# A minibinder at the basic face of a Necator americanus SCP protein

The starting design was a 79-residue minibinder that laid its β-strands against a helix of an SCP domain-containing protein from the hookworm Necator americanus.

Target sequence: MYQWAPFFLMLAFCRLGNFQEAPSCPENDQFTLNSTIRKQLYDRISKLSKPLKYDCGLESMGGLALNDPNKNMESLKPKKVLTYYVFGQSGANLERAIRLFVGKYRNEIKKLEKEEHFGCNYINANDKHQFICVFE

Starting design: EEKIFILNQRVKDKSGKERLIELFIIRREDGTFFIDGDVTNLSDEAKKKIKQNVKEVLIKMGYEPKEVKDFDFDGDDLQ

Structure prediction before any mutation:
């Protein structure tokens, strides 16, 4: 009986899911997104549009826009921008809120043809989960 | 403000265990609906029944039957 074959198969199973390497961004940027949240957004969006690459600059621009939208949302044009606001009091925890955000825009993300990069950001303010993703 | 519909469904999973599943239902940007809920270990029949129940609720709320066609629970977003 070949005992090493079961061990080799166990290693193969550790790699059977979508191979997902979370992008990293400089932690010293004022609007750097938490890496766990970035990973969840990246994993879900990259499954819907495989050519897209994550861009830490777009993440930062999204963060700036979320924190001061009256000044900064217009500067994102003509980029594609998706935003979503979910009340925390409606019972949506952060993980559910991420699923709802991506679910809301699933079909729009699947239809992206010209964009090559994206970056996302998140804040929790006024009892709302607030999401942005910027595509270019 | 985005409108979220919350609906609880009492179902049995494949092992016979009864579960109360909290569904969050939102309208997508294209006007179709997305259902978020834990459907782990549910049969295809149970998922179909849940979709039908959600459809009936949305029709009672005034949505057209053609607007509430097939929903996706366990698409790529539920991995």

All structures here were computed, and every verdict on binding came from a predicted score for the interface, not from a measurement.

On the binder's second strand, F24 and I26 covered target L100, while R28 hydrogen-bonded to the backbone of target G103. F34, on the third strand, rested against the same glycine. Around them, binder acids met target bases: E22 paired with R96, D36 with R96 and R99, E2 and E29 with K104, and D72 with R106. Binder E1 reached target F87 and K128. This design was the first reference, the running best against which a mutant was judged.

## The central strands and the N-terminus

The mutant E22Q/I25V/R28H/E29P was predicted to be deleterious. It removed the acids that paired with target R96 and K104, replaced the arginine that reached target G103, and trimmed a residue with no steady contact. The mutant could not be placed reliably on the target, and no single change could be blamed.

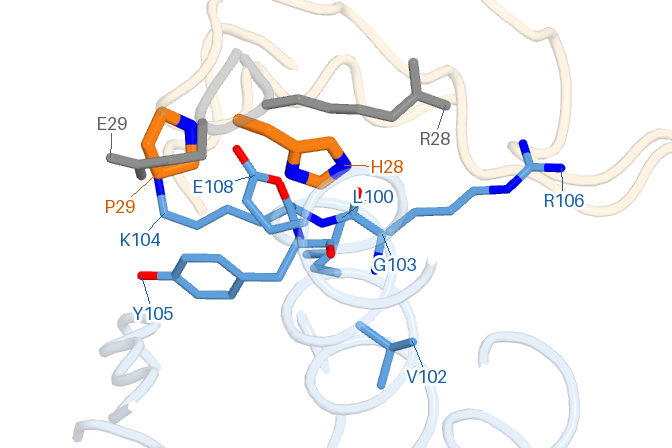
R28H and E29P, laid onto the reference pose near target L100 and G103 to R106, with old side chains gray, new ones orange and target residues blue. Only one of the repeated predictions is pictured each time, with dashes for its possible hydrogen bonds; only those that persist from model to model count as bonds in the text.

D36E was predicted to be neutral and was not kept. Glutamate preserved the charge that had engaged target R96 and R99 while adding a methylene group. Its pose was uncertain, so the model did not establish whether those salt bridges survived.

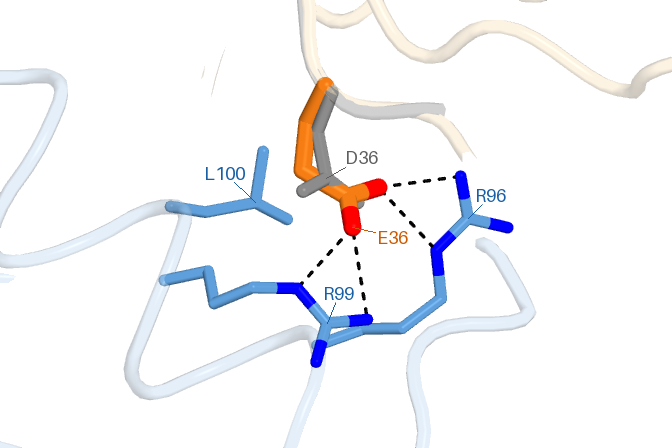
D36E beside target R96, R99 and L100.

E1D left predicted binding about the same, and the reference stood. The shorter acid still lay against target F87 and paired with K128, suggesting that either length could reach them.

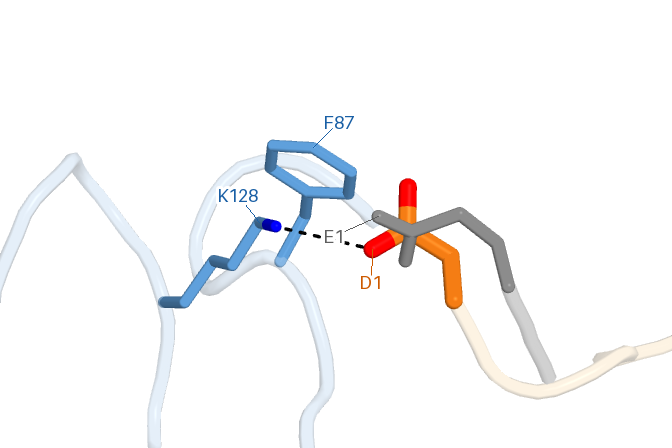
E1D with target F87 and K128.

With D36N, predicted binding was weaker. Asparagine has nearly the shape of aspartate but no charge to offer target R96 and R99. Lost salt bridges were a likely cause, although no dependable pose was available to confirm it.

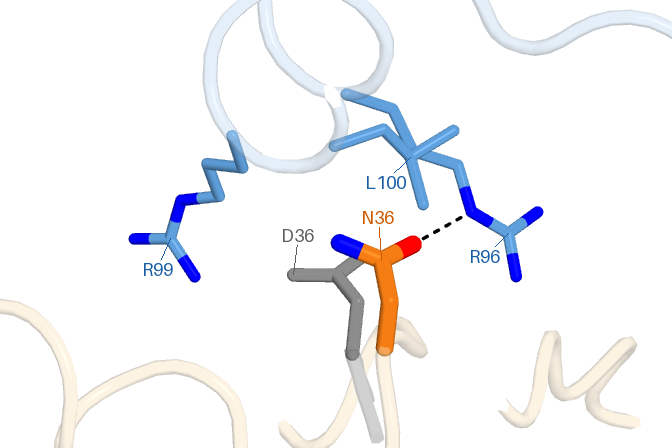
D36N near target R96, R99 and L100.

R27Y was inferior by the score. This second-strand arginine had only grazed target K104, and the tyrosine mutant's placement was unresolved. The contacts did not explain the loss.

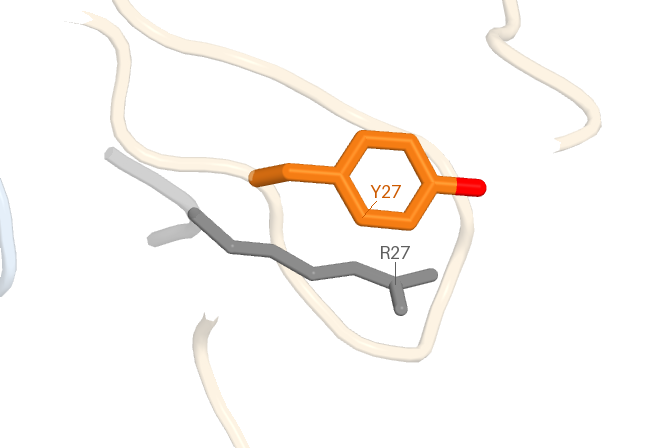
R27Y laid onto the reference pose, with no target residue close enough to draw.

## The second strand, its loop and the acidic tail

E29P on its own was computed to be favorable and became the reference. In the loop after the second strand, glutamate had formed a salt bridge with target K104 and touched Y105 and E108. Proline gave up the bridge but nestled against all of these residues. It may have stiffened the loop or relieved repulsion from target E108, although binder D30 now lay near that acid. The same change had been part of the unfavorable first mutant, showing how a group can conceal a useful member.

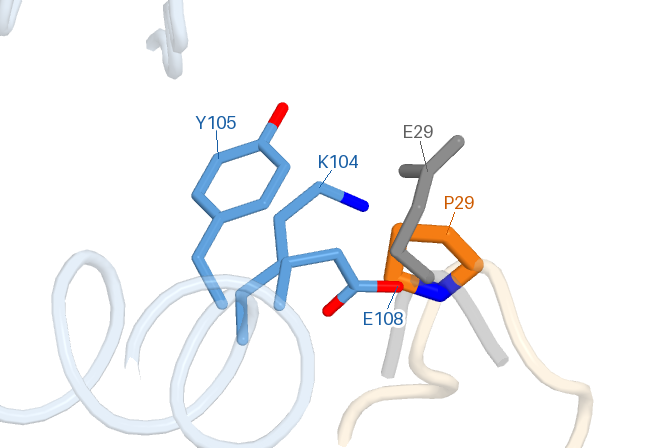
E29P with target K104, Y105 and E108.

D74N made little difference to the score and was set aside. This tail residue traded a salt bridge with target R44 for a hydrogen bond to the backbone of target R99. Packing shifted elsewhere too, with binder F34 gaining contact with target K104 as binder I26 lost it. The gains and losses may have cancelled.

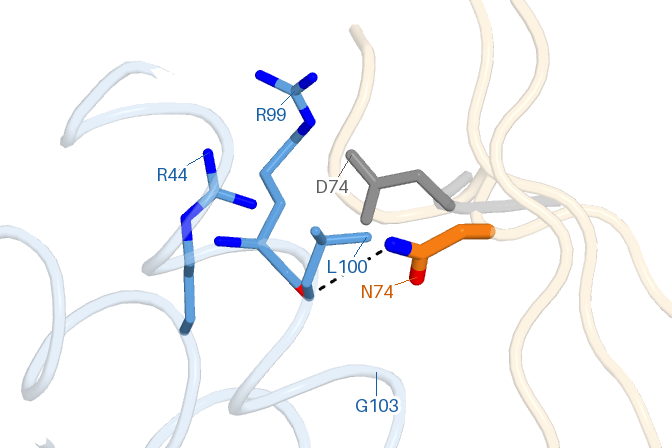
D74N among target R44, R99, L100 and G103.

R28Q was predicted to be strongly deleterious. Arginine had bonded to the backbone of target G103 and lain along K104, despite the nearby positive charge of target R106. Glutamine removed that repulsion, yet yielded no trustworthy pose. Arginine's reach and hydrogen bonding probably outweighed its electrostatic cost.

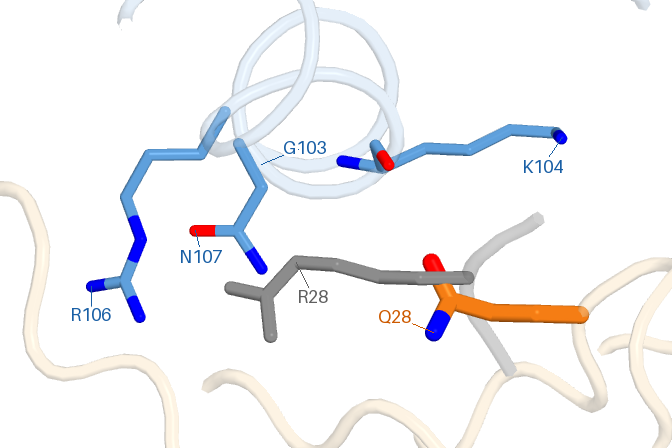
R28Q near target G103, K104, R106 and N107.

Predicted binding was far weaker with I26Y. Isoleucine had fitted against target L100 and K104 in the middle of the interface. A larger ring with a polar hydroxyl may not have suited that space, though the mutant's position was too uncertain to show a clash.

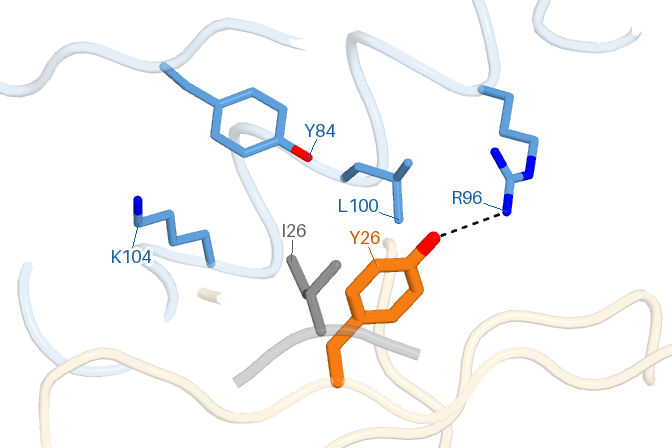
I26Y with target Y84, R96, L100 and K104.

D77P was computed to be neutral and was not carried forward. In the reference, this tail aspartate had leaned on target R106 and formed a salt bridge with it, whereas proline made no lasting contact. That pairing appeared dispensable.

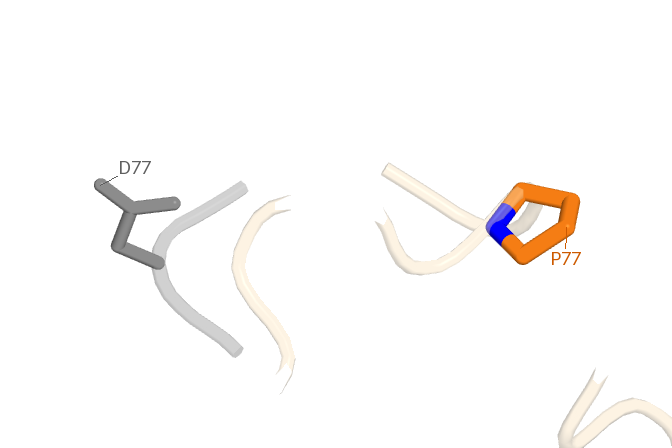
D77P, with the old binder laid onto the new pose and no target residue near enough to draw.

## The N-terminal segment and the arginine patch

E1V was superior by the score and joined E29P in the reference. Like the glutamate before it, valine rested on target F87. The differences lay nearby: binder E2 gained a backbone-to-backbone hydrogen bond with target Y85, and binder I4 settled against target V86. Valine favors extended backbones and may have helped align the N-terminus with this target strand.

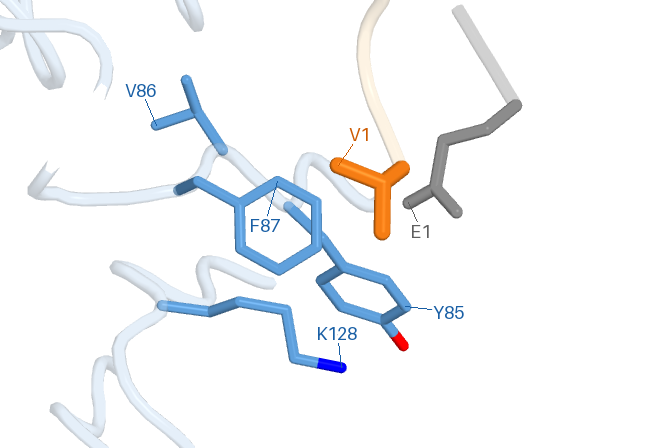
E1V near target Y85, V86, F87 and K128, with the old binder laid onto the new pose.

G37A was computed to be unfavorable. Both residues only brushed target R96 from the loop after the third strand. However, binder E22 and D36 lost their backbone hydrogen bonds to that arginine, even as binder I26 gained contact with target Y84. Glycine's flexibility may have allowed the geometry those bonds needed.

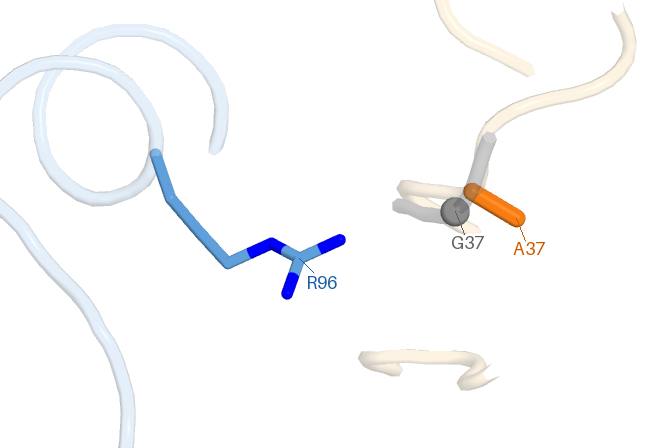
G37A beside target R96.

I6M also weakened predicted binding. At this first-strand position, isoleucine and methionine alike made only glancing contact with target S90, so the interface offered no clear explanation.

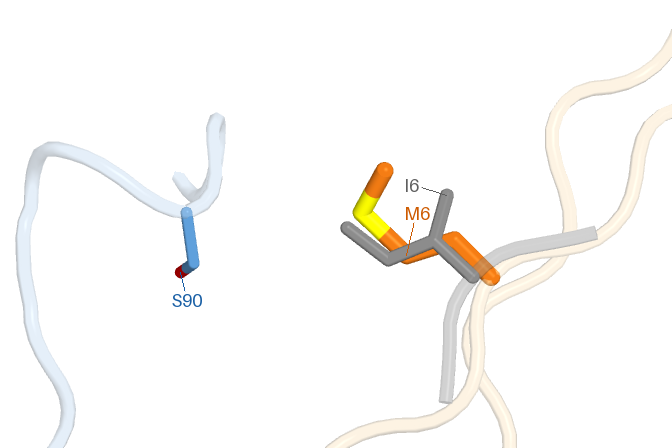
I6M beside target S90.

D36S was far inferior by the score. Aspartate had paired with target R96 and R99, while serine touched and hydrogen-bonded to R96 alone. Binder E22 also lost its bonds to target R96, and binder D74 its bridge to target R44. The acid at position 36 seemed to support a wider network than its own contacts.

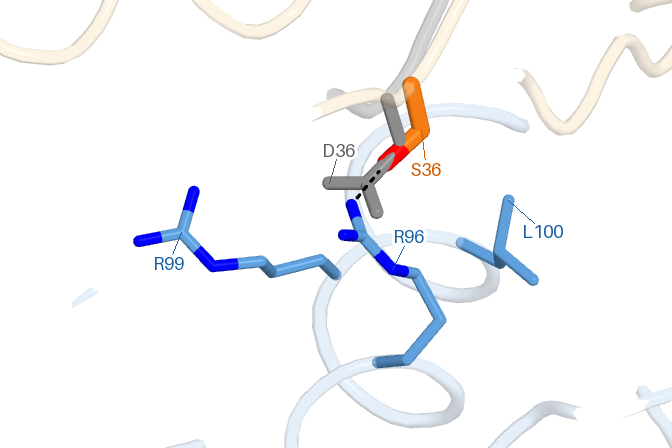
D36S with target R96, R99 and L100.

## The sheet and its flanking loops

E2G/R28H/P29L/D74W was computed to be highly unfavorable. It removed the acids pairing with target K104, R44 and R99, the arginine bonded to target G103, and the proline against target Y105. No reliable pose emerged, and the individual effects could not be separated.

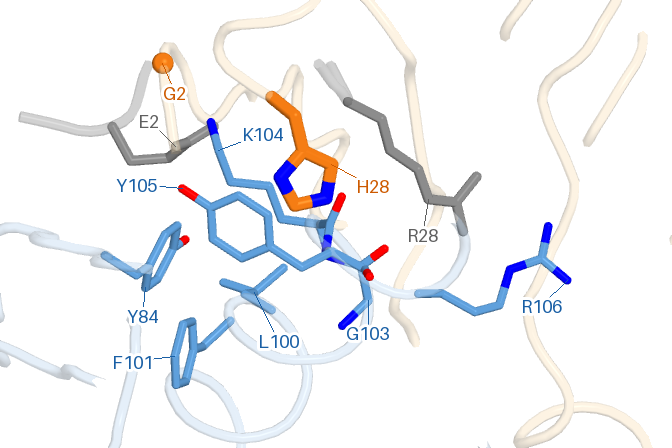
R28H and E2G laid onto the reference pose, near target residues including Y84, G103 and K104.

R28N made predicted binding much weaker. Asparagine is shorter still than glutamine, and it too left the binder without a well-defined placement. Both results suggested that a neutral amide could not replace arginine against target G103 and K104.

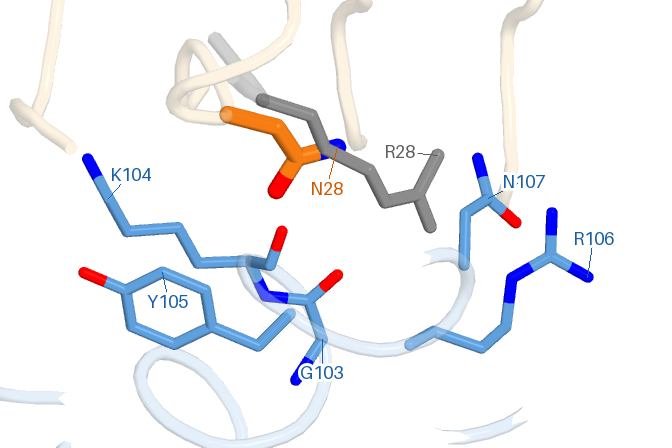
R28N laid onto the reference pose, beside target G103 to N107.

D36E, tried again on the E1V/E29P reference, was predicted to be deleterious. Glutamate kept the salt bridges to target R96 and R99 and the backbone hydrogen bond to R96, and it added packing against R96 and L100. These contacts did not account for the decline, though the longer chain may have been strained. A change that was neutral in one background was costly in another.

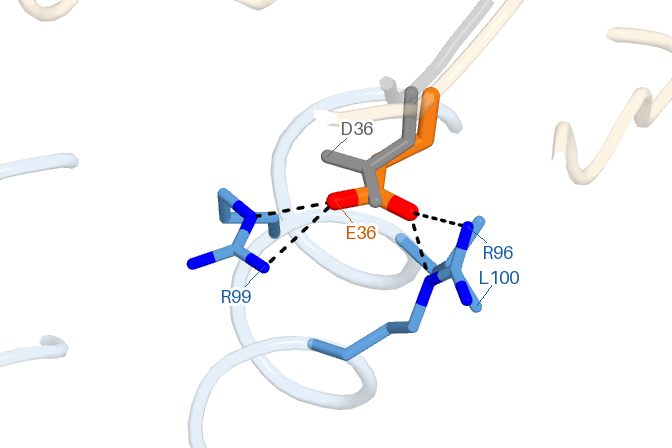
D36E among target R96, R99 and L100.

I4G was inferior by the score. Isoleucine had rested on target V86, and glycine held no steady contact. Binder V1 also left target F87, while binder E2 lost target Y84 and its backbone bond to Y85. Removing the side chain probably loosened the whole N-terminal segment.

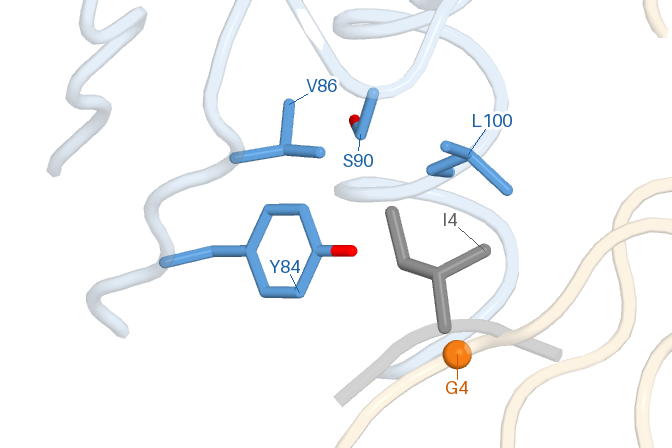
I4G near target Y84, V86, S90 and L100.

V1E/K3D/E64D/D76E was predicted to be beneficial and became the reference. In place of valine's contact with target F87, the restored E1 hydrogen-bonded to target S90 and paired with K128. Binder E2 shifted from target Y84 and Y85 to F87 and G88. In the tail, E76 gained a backbone hydrogen bond to target R106, where aspartate had made no stable contact. Binder positions 3 and 64 had no steady target contact before or after. Added negative charge may have suited this basic surface, but no change could be credited alone.

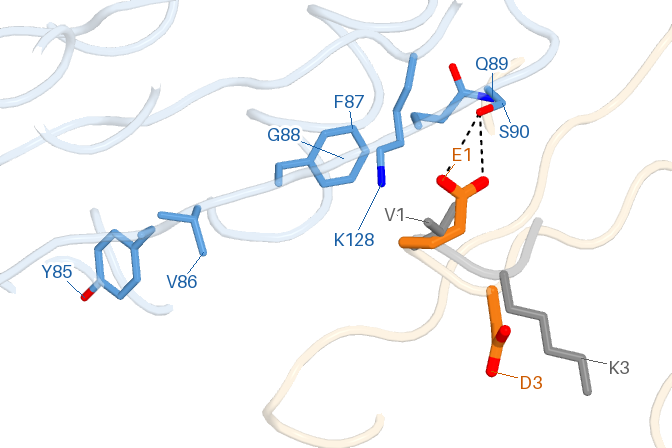
V1E and K3D with target Y85 to S90 and K128.

## What the target wants from a binder

That mutant was the best overall and far superior to the start by the score. With position 1 back to glutamate, it carried K3D/E29P/E64D/D76E, and its interface was modelled with confidence.

Final design: EEDIFILNQRVKDKSGKERLIELFIIRRPDGTFFIDGDVTNLSDEAKKKIKQNVKEVLIKMGYDPKEVKDFDFDGEDLQ

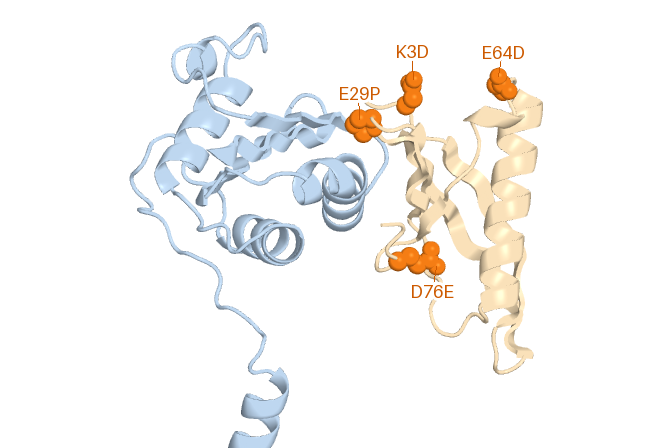
The final complex, with the target pale blue, the binder pale orange and side chains that differ from the start as orange spheres.

The predictions favored a hydrophobic center surrounded by acids. Binder F24, I26 and F34 covered the region around target L100, G103 and K104, with isoleucine much preferred to tyrosine at 26. The phenylalanines were never varied. The clearest polar preferences were aspartate at binder position 36, facing target R96 and R99 alongside binder E22, and arginine at 28, reaching the backbone of target G103.

At the edges, the predictions favored proline at binder position 29, glycine at 37 and isoleucine at 4 and 6. Position 1 accepted an acid or valine depending on its setting, and the tail tolerated losing a charge at 74 or 77. They argued against neutralizing or lengthening binder D36, shortening R28, putting tyrosine at 26 or 27, or stripping away the side chain of I4.